Scientist: A tryptophan sits on a helix in the middle of our site, on a DUF2993 domain-containing protein from Sphingomonas. The binder is a nanobody, numbered sequentially along its chain.

Target: MEGCVLRIVEASWVPWASVTFSGARHRLTLELDESIVAKAWLVALPELELPISGHLVADLQVTMVETADGVVCAGIEALTVEEC

Starting nanobody: QVQLVESGGGLVQAGDSLRLSCAASGLTDSIALMGWFRQAPGREREFVASISWSGGTTYGTDSVKGRFAISRDNAKNTMYLQMNSLKPEDTAVYYCAALVRLTSTTYRTYWGQGTQVTVSS

Co-folded model of the target and the binder:
């Protein structure tokens, strides 16, 4: 019935721009209850539709994964592009 | 909040095909990912495949890649698992799961009741 909870516990961003594009580089910290489904969702993260208003996700990388006391903590870095 | 109902399981012979369905109801607009897991007797539940709203797919092990195909029908809020060339090792209860957004920062996994697939030699 109930399953793994995923929480975004930290989020920050800095703007970026090039000649062609502008957007943001985001750093997110996720917490998930340790489970087989948590591992599956982490693998599927690049396909996840993150709610970043007005931006498209151009690249998403898991930068760290730590497990302690039944909690998985994952660091995420996402590069987004402003929609025009 | 979200209810998932699996169907399509049954008893088949090795080499046969089956298509599993998972119908979602409730707050389906908040579903971020859907997937299939399976659990054989005495074993841990394992990941089979997942699909996002945009149609991106991920598969668990190489042994299911190439034989199983995940898909979805947006109009019916239904996910499918096409299982071809079934082997006795595929015998398991197959579970549908969905990762559902509850708030801008919180997601929860919901599970179906499971459907039995039995492959005899």

Colleague: That is the target's W41, flanked by a strand carrying C4, L6 and I8 and a loop carrying L48, E49 and P51. All structures and outcomes here are computed, and none is measured.

Scientist: How does L33V/L99V do? Both binder leucines touch W41, and L33 also meets the target's A44 and L48.

Colleague: It scores far below the start, with no reliable pose. Valine may be too short to cover the tryptophan.

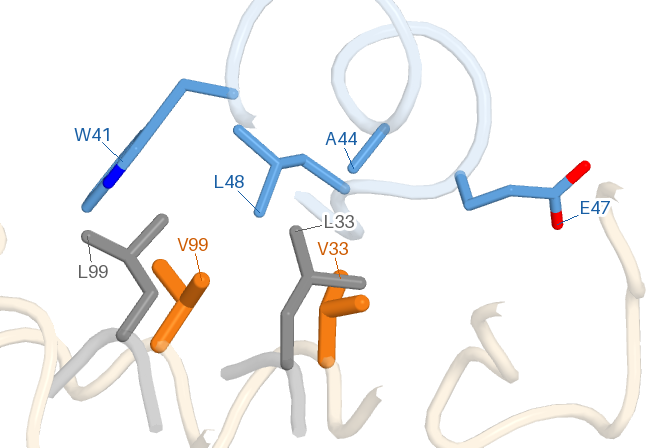
L33V/L99V near target W41, A44 and L48, with old side chains gray, new ones orange and target residues blue. Dashes in these pictures mark polar contacts in a single prediction; the text goes by what most predictions agree on, which may be fewer bonds.

Scientist: And W53N/S54H/A97L? In CDR2, W53 grazes target E49 and S54's backbone hydrogen-bonds to it. CDR3's A97 rests on W41.

Colleague: Predicted affinity falls sharply, and placement is uncertain. Leucine might crowd W41, though either CDR2 change could contribute.

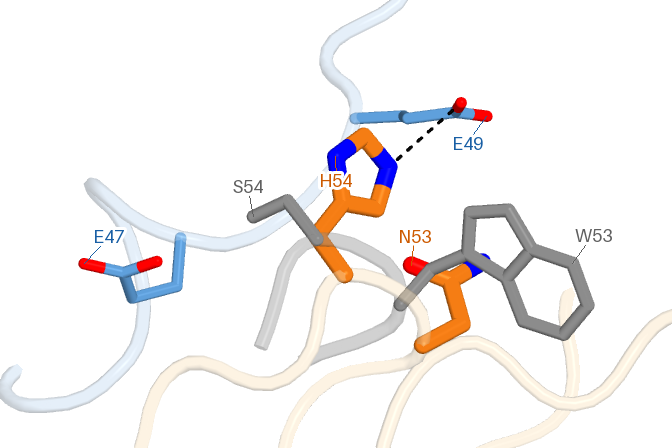
S54H/W53N beside target E47 and E49.

Scientist: What about G56S/A97I/L99E? G56 brushes target E47, and the other two contact W41.

Colleague: It is far inferior by the score, without a dependable complex. Extra bulk and a charge probably suit that hydrophobic ring poorly.

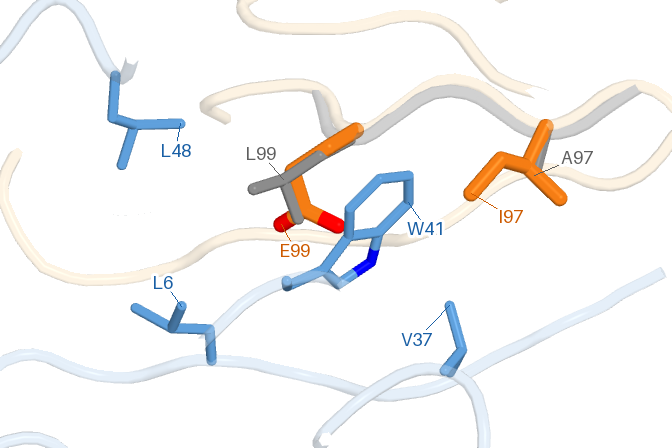
L99E/A97I laid onto the earlier pose, near target L6, V37 and W41.

Scientist: Take S52V/T105D. S52 hydrogen-bonds to target E47's backbone, and T105 lies against target I8, pairing backbones with it.

Colleague: The pair is predicted to be harmless, with no gain. V52 touches E47 without the hydrogen bond. D105 keeps the pairing, which uses no side-chain atoms. We stay with the start.

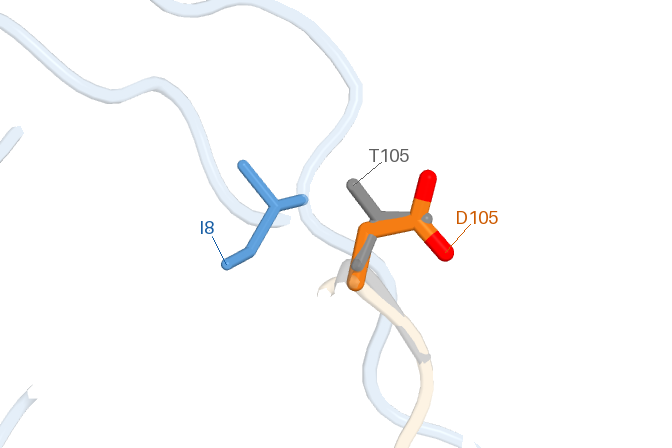
T105D beside target I8.

Scientist: S54D/T58R/T109Q? S54 bonds to E49, and T58 skims the target helix. T109 touches and hydrogen-bonds to both C4 and W41.

Colleague: This scores far below the start and finds no trustworthy pose. Glutamine may overreach threonine's snug position, and aspartate could repel E49.

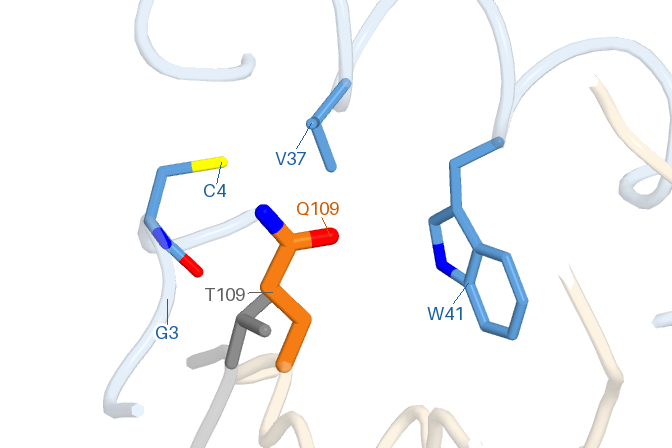
T109Q among target G3, C4, V37 and W41.

Scientist: How about T58V/L102R/T109Y? T58 is marginal, L102 has no lasting contact, and T109 links the target's strand and helix.

Colleague: Predicted affinity falls steeply, leaving the pose unresolved. Tyrosine may not fit between C4 and W41, but both designs altering T109 also alter T58.

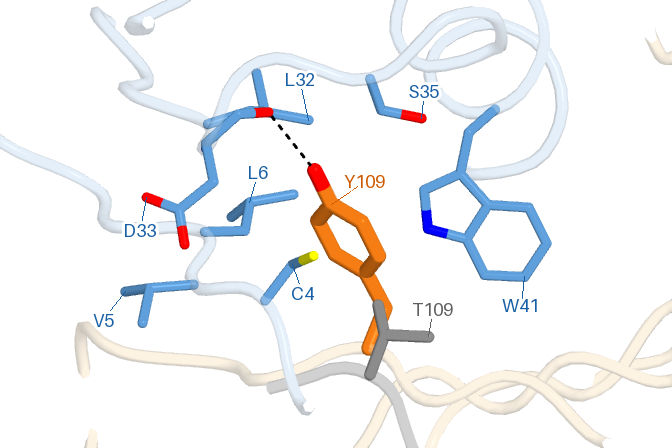
T109Y near target C4, L6 and W41.

Scientist: And G35A/T105Y/Y110Q? G35 hardly reaches W41, T105 pairs with I8, and Y110 makes no stable contact.

Colleague: It scores level with the start, which we keep. A35 now meets W41 and Y105 retains the pairing, while binder S52 loses its hydrogen bond. Position 105 seems tolerant.

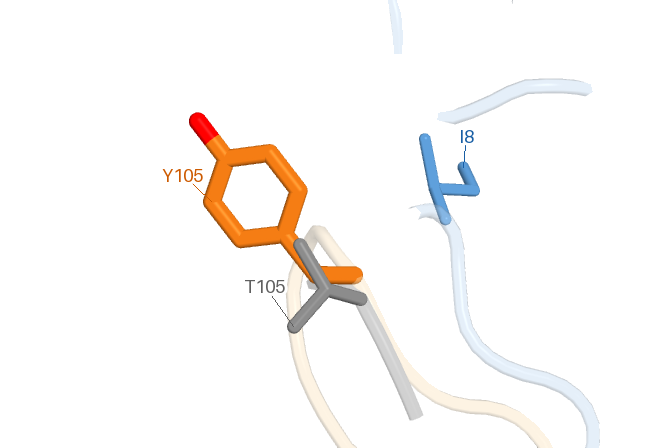
T105Y beside target I8.

Scientist: What of A32L/S104F/Y107I? A32 and S104 graze target L48 and I8, respectively. Y107 lies on L6 and pairs with its backbone.

Colleague: The set is predicted to be very harmful, with no credible pose. Isoleucine may not replace the ring's broad surface, or the two enlarged residues may clash.

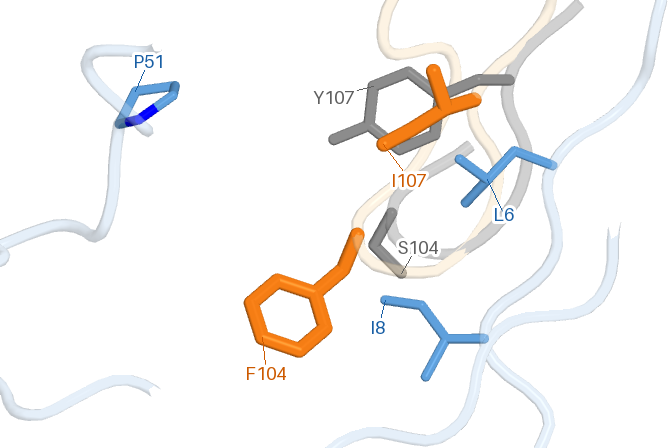
Y107I/S104F near target L6, I8 and P51.

Scientist: G56R/T105F/Y107Q? G56 sits lightly by E47, while T105 and Y107 run along the target strand.

Colleague: By the score it is far inferior, and its placement is unreliable. Since tyrosine is tolerated at 105, I suspect the other two changes more.

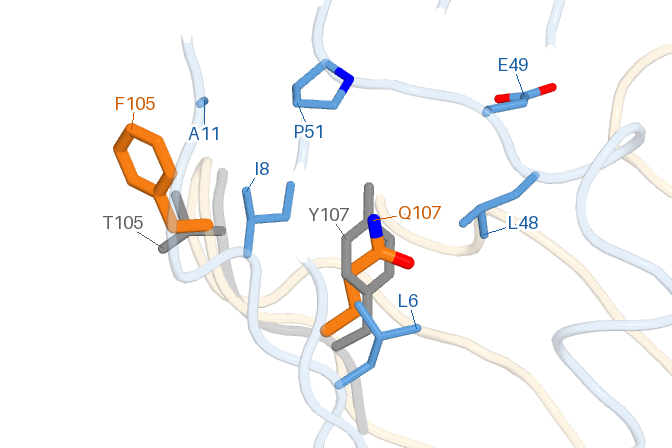
Y107Q/T105F near target L6, I8, L48 and P51.

Scientist: Then Y107H/R108T/T109E? The outer two pair with target L6 and C4, and R108 only skims the strand.

Colleague: Predicted affinity falls a long way, with no settled pose. More polar side chains may fit badly against L6 and W41.

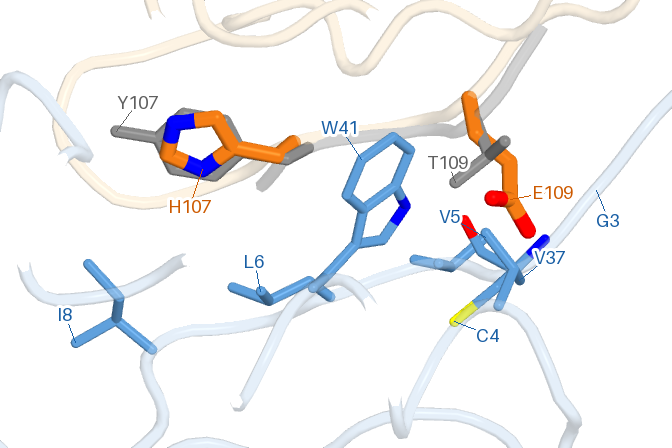
T109E/Y107H laid onto the earlier pose, near target C4, L6 and W41.

Scientist: How does A32N/S50T/S52G fare? A32 brushes L48, S50 brushes W41 and A44, and S52 bonds to E47's backbone.

Colleague: It scores above the start and becomes the current lead. N32 lies against target L48 and E49 and hydrogen-bonds to E49's backbone. T50 settles onto W41 and A44, while G52 gives up its bond. Modest growth plausibly fills gaps, though no change is tested alone.

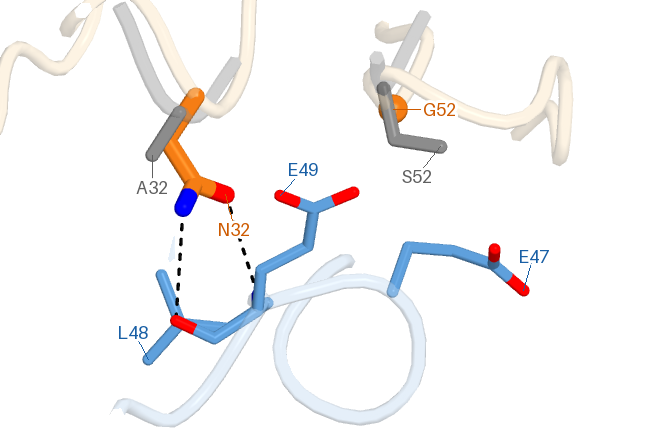
A32N/S52G beside target E47, L48 and E49.

Scientist: From there, G35P/T50Y/L99V? G35 grazes W41, T50 touches W41 and A44, and L99 contacts L6 and W41.

Colleague: That scores far below the current lead and yields no convincing complex. Proline could distort the nanobody's strand, tyrosine could crowd the helix, and valine shortens 99 again.

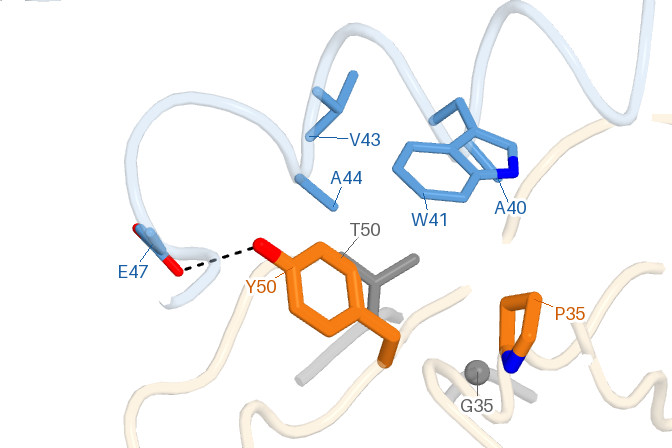
T50Y/G35P near target A40, W41 and A44.

Scientist: And S54R/Y59F? Neither CDR2 residue holds a consistent contact in the current lead.

Colleague: Predicted affinity rises, so both are carried forward. R54 forms a salt bridge with target E49, while F59 still has no regular contact. Complementary charge is a plausible cause, though not isolated.

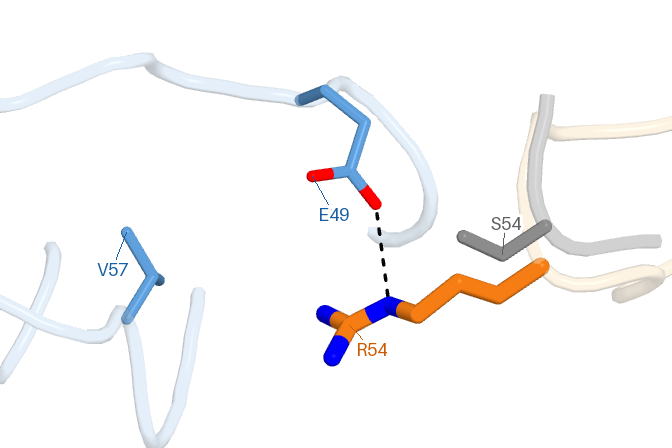
S54R with target E49 and V57.

Scientist: What about G55K/T105W/R108D? G55 has no persistent contact, T105 pairs with I8, and R108 brushes target C4 and V5.

Colleague: It is superior by the score and becomes the current lead. K55 lies against target E47, and binder T57 gains a hydrogen bond there. W105 keeps the pairing and reaches target P51, while D108 stays peripheral. A positive charge near glutamate and a broader ring may both help.

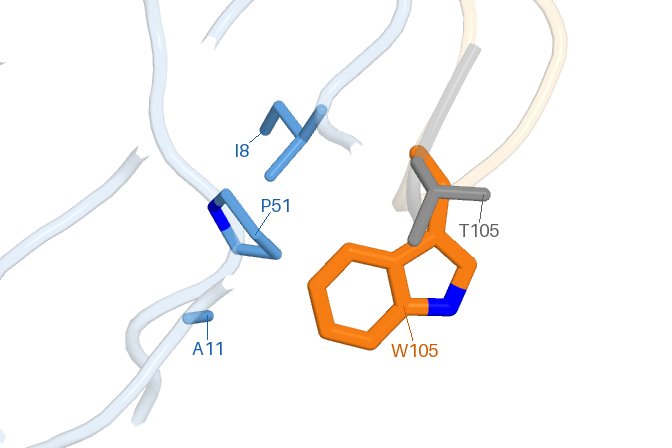
T105W with target I8, A11 and P51.

Scientist: G52L/L99V? G52 just reaches E47, and L99 rests on W41.

Colleague: It is predicted to be very harmful, and no firm pose emerges. Every design with V99 scores poorly, suggesting leucine's reach matters, but L52 might also be too large.

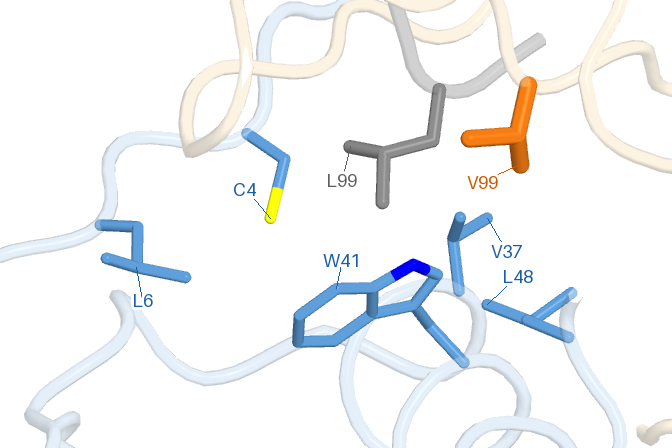
L99V near target L6, W41 and L48.

Scientist: And L33E/S104I/Y107I? L33 touches W41, A44 and E47, and S104 grazes I8 and P51. Y107 now contacts L6, I8 and L48 and bonds to E49's backbone.

Colleague: This scores far below the current lead, with the pose in doubt. Glutamate would bring like charge near E47, and isoleucine lacks tyrosine's ring and hydroxyl.

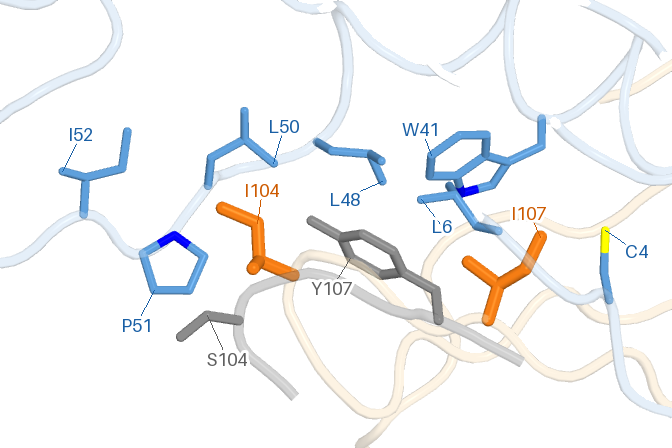
Y107I/S104I near target L6, L48 and P51.

Scientist: How about G56D/A97G? G56 skims E47, and A97 sits against W41.

Colleague: Predicted affinity falls sharply. G97 scarcely reaches W41, D56 holds no contact, and binder F59 loses its contact with E47. Alanine may be just the size for 97, but every replacement of G56 also comes in a poorly scoring design.

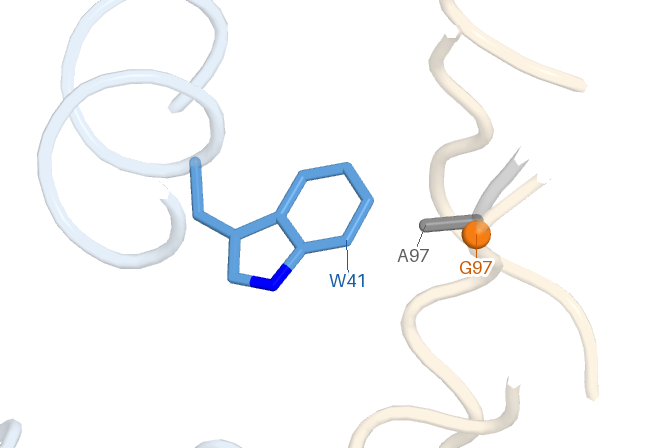
A97G beside target W41.

Scientist: G35W/L99K/Y107D? G35 is barely against W41, L99 presses on it, and Y107 spans the target's strand and loop.

Colleague: It is far inferior by the score, with no reliable placement. A bulky ring and two charges probably disrupt the hydrophobic center.

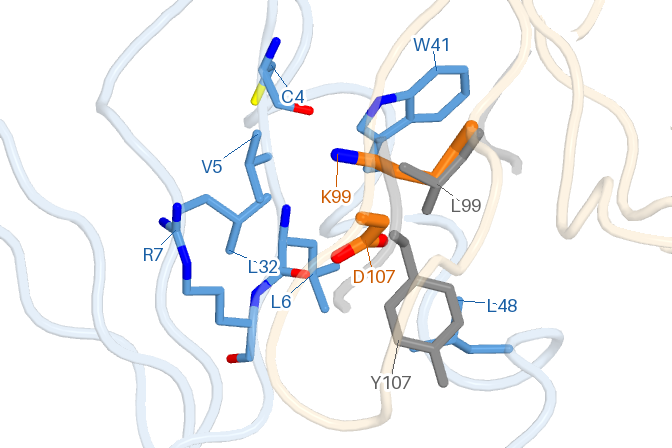
Y107D/L99K laid onto the earlier pose, near target L6, W41 and L48.

Scientist: Which design is best overall?

Colleague: The one combining A32N/S50T/S52G, S54R/Y59F and G55K/T105W/R108D. It scores far above the start and has a confident predicted interface. There, binder R101 makes the salt bridge to E49 rather than R54, and F59 lies against the helix.

Final nanobody: QVQLVESGGGLVQAGDSLRLSCAASGLTDSINLMGWFRQAPGREREFVATIGWRKGTTFGTDSVKGRFAISRDNAKNTMYLQMNSLKPEDTAVYYCAALVRLTSWTYDTYWGQGTQVTVSS

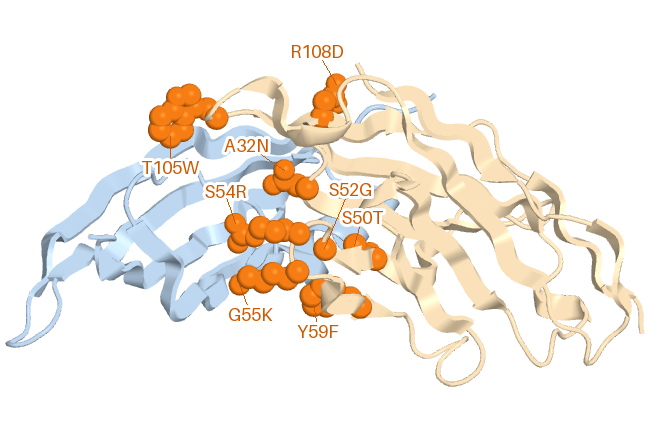
The final complex, with the target pale blue, the binder pale orange and the changed side chains as orange spheres.

Scientist: So what does this target want from a binder?

Colleague: The predictions favor a close fit around W41: leucines at binder positions 33 and 99, alanine at 97, and threonines at 50 and 109. Binder positions 105, 107 and 109 pair backbones with target I8, L6 and C4. Tyrosine suits 107, while 105 accepts varied side chains, with tryptophan reaching P51. The framework's F37, F47 and W111 cover the helix around target V37 and A40.

At the acidic edge, by target E47 and E49, they favor asparagine at binder position 32 and positive residues at 54 and 55, with glycines at 52 and 56. They disfavor charge or large additions against W41, shortening L99, and replacing Y107 or T109. Since every design combines changes, each single-position preference remains an inference.